Biochemist: The target is a DUF7674 domain-containing protein from Bacillales: MDYNNVVQKMLKVIPEVTPLYEKELEWWDEILPHIVFGDVVNPYIIRLLREGNDEQIAKNVFNFLEEMAICSDEKVHEILAVTVLEQLGDDPTILEEARRYMGNETKKISDEVEKGWGR

The starting minibinder is: DEEELKEFLREIIEFLEYIAREEDLEEELKEALENLKFDFTRILRRLNRGNRIPFPFPSYATDVFYYFRKFLKKLERYLRQ

Backbone model:
């Protein structure tokens, strides 16, 4: 896993967002990983956690986030910390639900994000 | 120079708020505008937190400014019609 393939790998985990991803790509002619995670992936994750109807998909998503946490690519770590986990922390109820699925390394990063924001 | 960057970010956010209030945008532009406003607000908030935020965000900021530039081109084309 690295910065160049992380988006395509995530789309395999949640293929139902592919139509929205393709719409964004067509509109912008190019999409960058932070924008894909922020505008396509994050809304899906937040809805998944709020609705709570598909535990297996949530497990698969958070297993992928854990892979992002343990990989060696600094830019992938930035996506996870700055774009994904920071946004999940905007809503304490969503974050509480998210933490039930987080792996150990994802949880460590989330703790640091929340401490930095004083929340 | 960080204060100049913060002021520039405030100006960008105010500009986006002005466009959202004063223009009747098509759905895609409206959605992009709100996403950019969210992102620039987050960058500004991170700068205001300073050393307390441990994660550097250079690629995030680069992506946001790149998409802002693309947004401005699309907005200009839309407003000329």
């Amino acid at each position: 896993m690295d910065y160049n393939n992380v988006v395509q790998k995530m789309l395999k985990v949640i293929p139902e967002v592919t139509p929205l991803y393709e719409k964004e790509l067509e509109w912008w002619d190019e999409i960058l990983p932070h924008i894909v995670f922020g505008d396509v992936v994050n809304p899906y994750i937040i809805r998944l956690l709020r609705e709570g109807n598909d535990e297996q998909i949530a497990k698969n998503v958070f297993n992928f986030l854990e892979e992002m946490a343990i990989c060696s690519d600094e830019k992938v770590h930035e996506i996870l910390a700055v774009t994904v986990l920071e946004q999940l922390g905007d809503d304490p109820t969503i974050l509480e639900e998210a933490r039930r699925y987080m792996g150990n390394e994802t949880k460590k990063i989330s703790d640091e994000v929340e401490k930095g924001w004083g929340r | 120079d960080e204060e100049e960057l913060k002021e520039f970010l405030r100006e960008i956010i105010e500009f986006l708020e002005y466009i959202a209030r004063e223009e009747d945008l098509e759905e895609e532009l409206k959605e992009a505008l709100e996403n950019l406003k969210f992102d620039f607000t987050r960058i500004l908030r991170r700068l205001n937190r300073g050393n307390r935020i441990p994660f550097p965000f250079p690629s995030y900021a680069t992506d946001v400014f790149y998409y802002f530039r693309k947004f401005l081109k699309k907005l200009e084309r839309y407003l000329r019609q």

Structural biologist: Every structure and outcome here is a computed prediction, with no laboratory measurement behind it.

Biochemist: What does R46A/Y67L do to the binder?

Structural biologist: Predicted binding is much weaker. In helix 2, A46 loses arginine's salt bridge to target E86 and its contact with target V82. In helix 3, L67 keeps target W28 and I35 but loses L32. This design alone cannot separate the two effects.

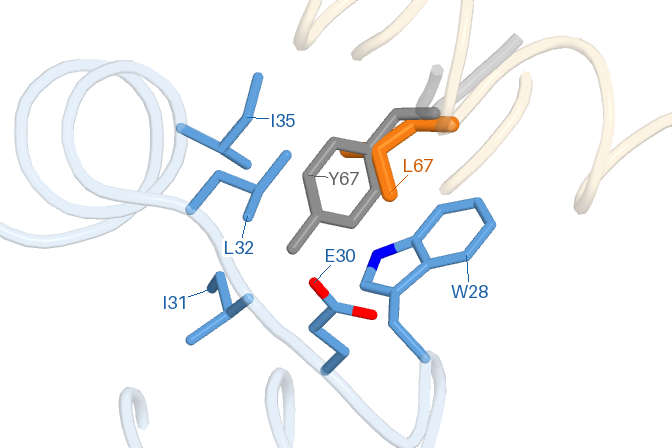
Y67L beside target W28, L32 and I35, with the old side chain gray, the new one orange and target residues blue. In every panel, a dashed line is a polar contact in that particular model; some don't hold up in repeat predictions, and the text doesn't count them.

Biochemist: And F55R/D63I?

Structural biologist: It is less likely to bind, by the model. Loop residue 55 gains a salt bridge to target E112 but leaves the nonpolar I109 and V113. I63 reaches target I35 but cannot hydrogen-bond to the H34 backbone as aspartate does. Either loss could matter.

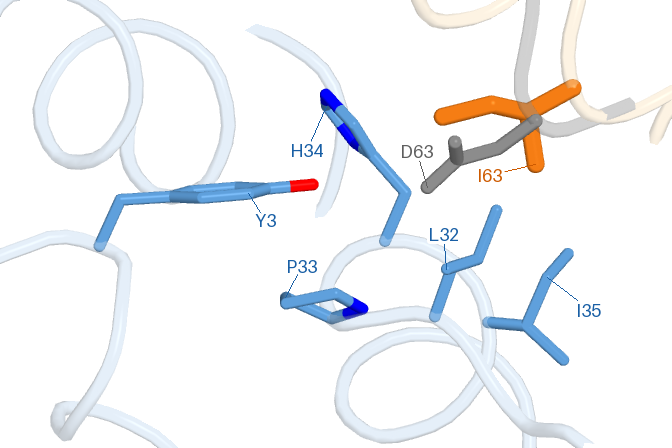
D63I near target L32, H34 and I35.

Biochemist: How does R46L/K70E fare?

Structural biologist: Predicted binding weakens. Like alanine, L46 keeps target W117 but gives up V82 and E86. E70 only grazes target W28, losing lysine's hydrogen bond to that backbone. Both replacements remove positive charge, which may suit this acidic target poorly.

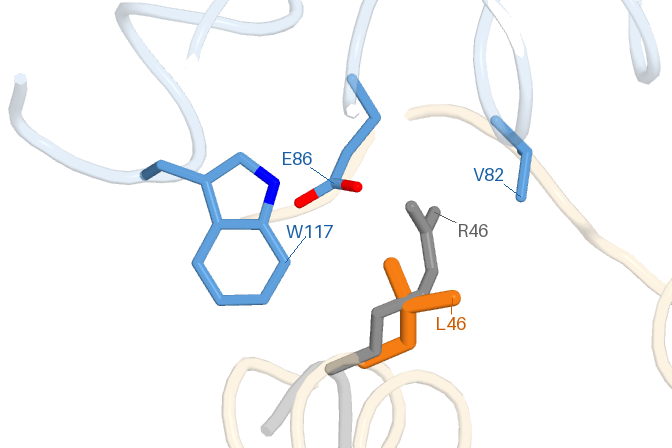
R46L with target V82, E86 and W117.

Biochemist: What about F55L?

Structural biologist: The model makes binding less likely. F55 lies against target A81, I109, E112 and V113, whereas leucine reaches only V113. It seems too small to cover the patch.

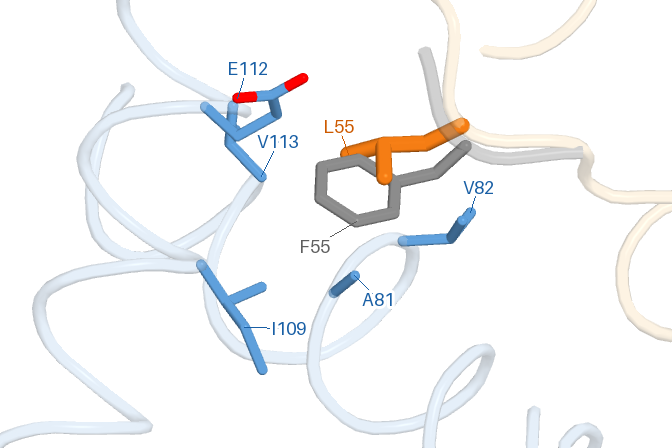
F55L among target A81, I109, E112 and V113.

Biochemist: What comes of N35Y?

Structural biologist: Weaker predicted binding. Tyrosine still touches target D39 from helix 2, but asparagine's hydrogen bond to it disappears, and the extra bulk apparently does not compensate.

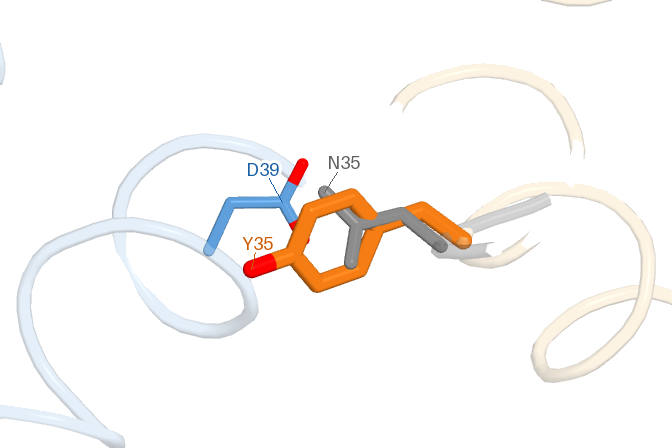
N35Y next to target D39.

Biochemist: And F55M?

Structural biologist: This design is less likely to bind, by the model. Methionine touches target A81 and E112 but misses I109 and V113. A flexible nonpolar chain appears to be no substitute for the broad ring.

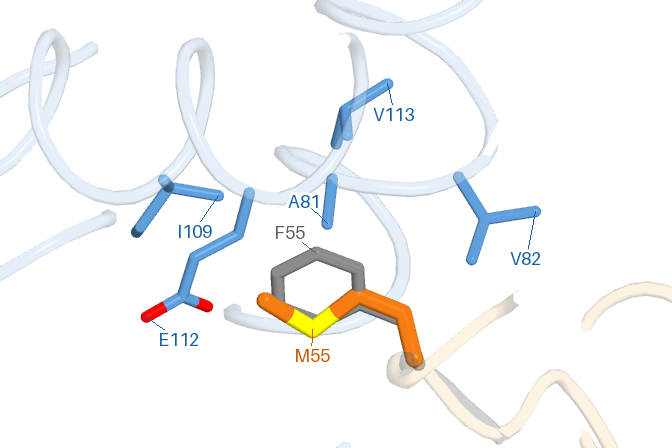
F55M with target A81, I109, E112 and V113.

Biochemist: What does P54R do?

Structural biologist: Predicted binding is about the same, so the starting design remains the baseline. Proline only skims target E112 and G116, and arginine skims E112, suggesting this loop position contributes little.

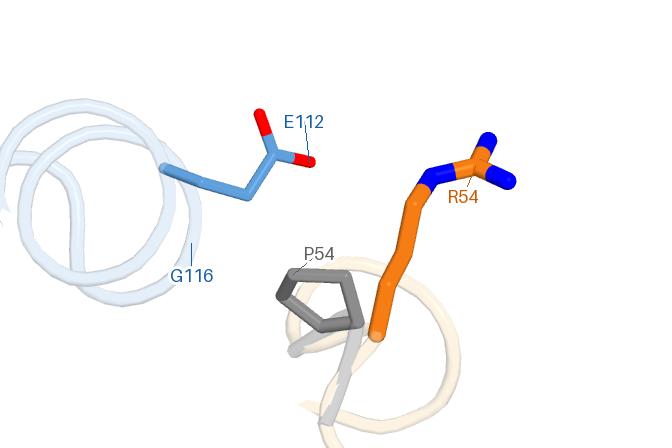
P54R near target E112 and G116.

Biochemist: How about F57Y/Y60H?

Structural biologist: Binding is predicted to be weaker. In the loop, Y57 loosens the contact with target V82. In helix 3, H60 stays against target H34 and V82, but a backbone hydrogen bond to H34 goes. Either replacement could be responsible.

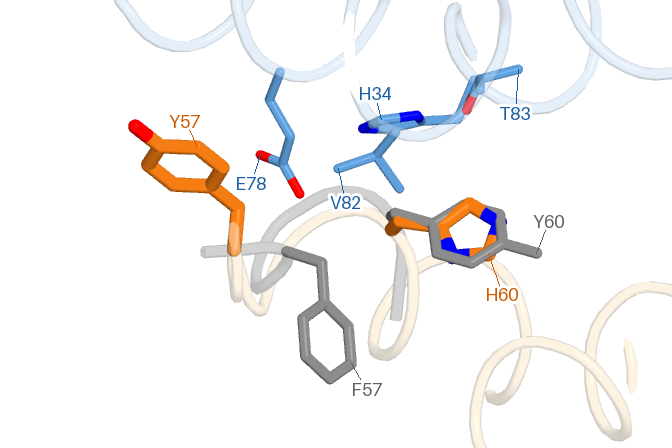
F57Y/Y60H beside target H34, E78 and V82.

Biochemist: And F71R?

Structural biologist: It is far less likely to bind, by the model. Arginine still meets target W28 from helix 3, but a charged group is probably a poor partner there compared with an aromatic ring. Other contacts shift too: binder N35 trades its hydrogen bond with target D39 for one with target E24.

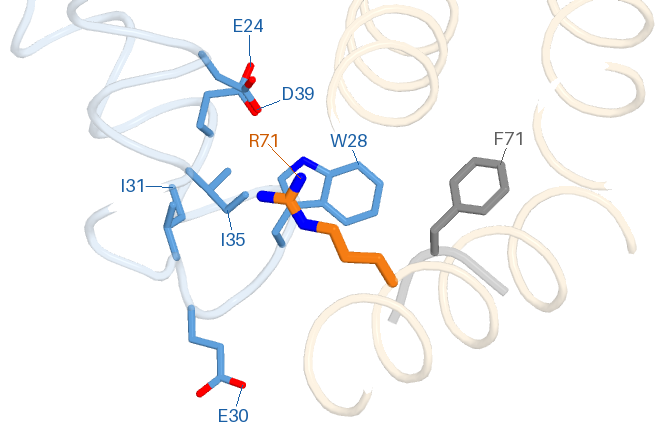
F71R with target E24, W28 and D39.

Biochemist: What happens with Y67L alone?

Structural biologist: Predicted binding is stronger, and this becomes the baseline. Leucine touches target W28, L32 and I35 just as tyrosine does, so the contacts do not explain the gain; perhaps it fits that nonpolar patch more easily. This also implicates R46A, alone or in combination, in the R46A/Y67L result.

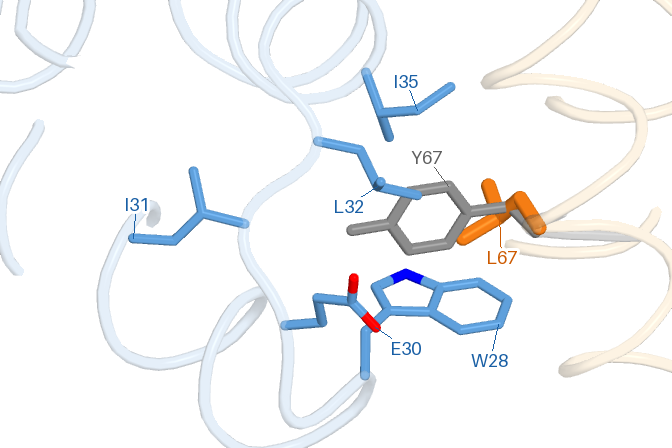
Y67L among target W28, L32 and I35.

Biochemist: With L67 in place, what does F57L do?

Structural biologist: Modelled binding is much weaker. Leucine still touches target V82, though binder D63 loses its hydrogen bond to the target H34 backbone. Phenylalanine may help position its neighbours, but the contacts hardly explain so large a drop.

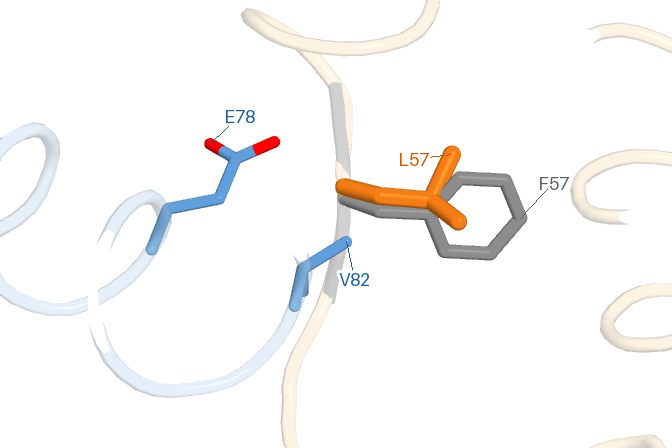
F57L near target E78 and V82.

Biochemist: And E28R/N35Q?

Structural biologist: Binding becomes less likely, by the model. In helix 2, R28 keeps target W27 and adds K23, while Q35 loses the hydrogen bond to target D39. Binder F55 also slips off target I109 and E112. These losses may outweigh the gain, though neither replacement is isolated.

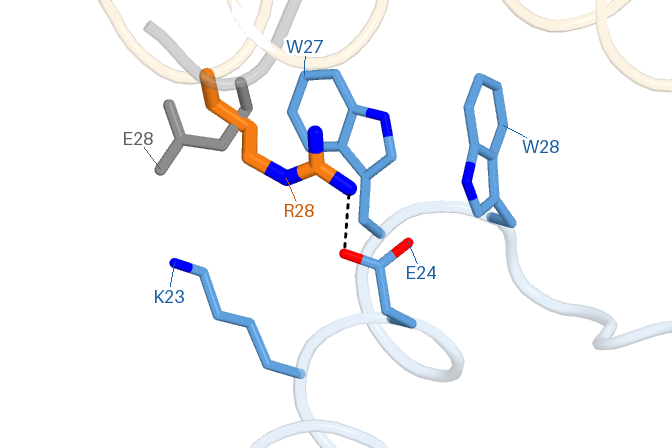
E28R beside target K23 and W27.

Biochemist: What about A32S?

Structural biologist: The prediction hardly moves, so the baseline keeps alanine. Serine stays against target W28 and hydrogen-bonds to W27, which alanine simply touches. The bond may only repay the cost of taking a hydroxyl out of water.

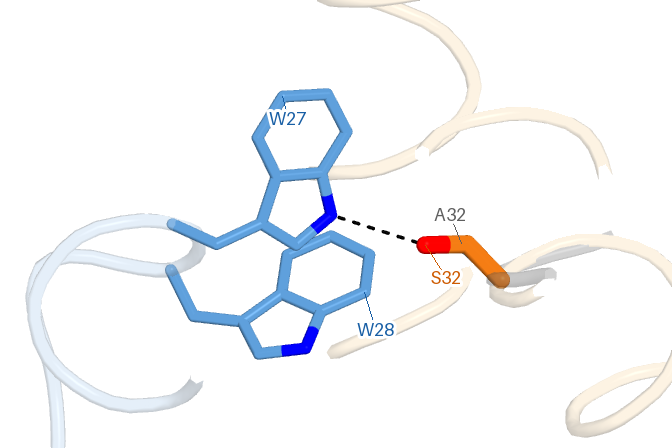
A32S with target W27 and W28.

Biochemist: How does D63Q fare?

Structural biologist: It is much less likely to bind, by the model. In the baseline, D63 touches target L32 and hydrogen-bonds to target Y3 and the H34 backbone. The variant cannot be placed reliably, so its contacts offer no explanation.

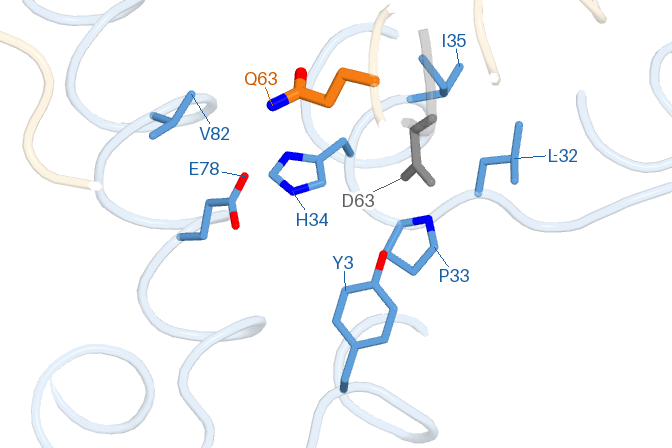
D63Q laid onto the earlier design's pose, near target Y3, L32 and H34.

Biochemist: And D39H/Y66R?

Structural biologist: Predicted binding strengthens, and both replacements join the baseline. Binder D39 sits near the target's own D39, a like charge; histidine instead hydrogen-bonds to it and touches target I35. R66 turns tyrosine's hydrogen bond with target E30 into a salt bridge. Both plausibly suit the acidic surface, but their shares are unknown.

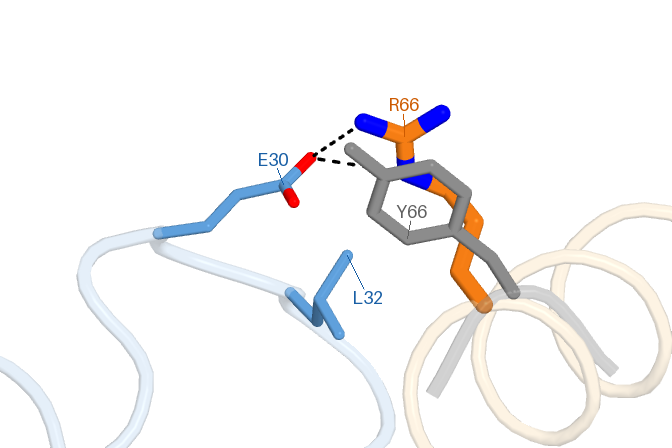
Y66R beside target E30 and L32.

Biochemist: What does D63Q do on this baseline?

Structural biologist: Predicted binding is essentially unchanged, and aspartate stays. Glutamine keeps the hydrogen bonds to target Y3 and the H34 backbone, although binder N35 and S59 lose hydrogen bonds. Perhaps D39H/Y66R steadies the interface enough to tolerate a previously costly replacement.

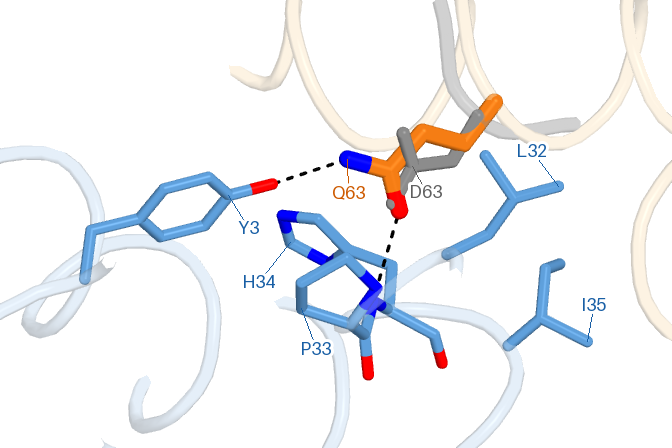
D63Q with target Y3, L32 and H34.

Biochemist: Which design comes out best overall?

Structural biologist: The one carrying D39H/Y66R/Y67L, with a confidently modelled interface and much stronger predicted binding than the start: DEEELKEFLREIIEFLEYIAREEDLEEELKEALENLKFHFTRILRRLNRGNRIPFPFPSYATDVFRLFRKFLKKLERYLRQ

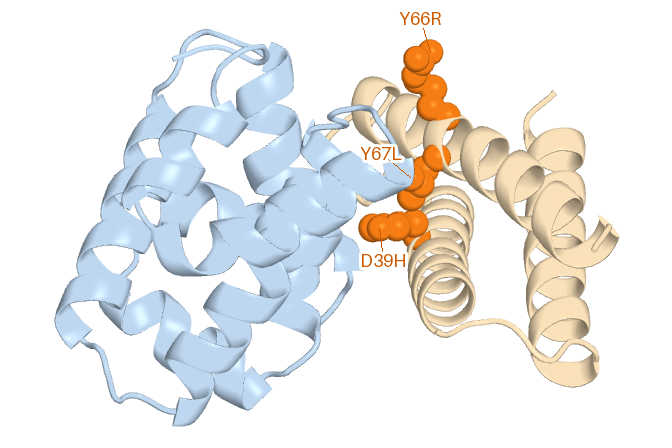
The final complex, with the target pale blue, the binder pale orange and the D39H/Y66R/Y67L side chains as orange spheres.

Biochemist: So what does this target want from a binder?

Structural biologist: The predictions favor nonpolar anchors of the right shape: F55 across target A81, I109 and V113, F57 on target V82, F71 on target W28, and leucine over tyrosine at 67, against target W28, L32 and I35.

Around these, they favor partners for the target's acids: binder N35 and H39 for target D39, R46 for target E86, and R66 for target E30. The evidence for positions 39, 46 and 66 comes from paired replacements, as does the case for keeping binder Y60 and K70. At 63, aspartate is the safer partner for target Y3 and H34, since glutamine's effect depends on the rest of the design. A32S and P54R are tolerated without benefit.

The predictions argue against swapping those phenylalanines for aliphatic or charged side chains, enlarging binder N35, removing binder R46, or leaving an acid facing target D39.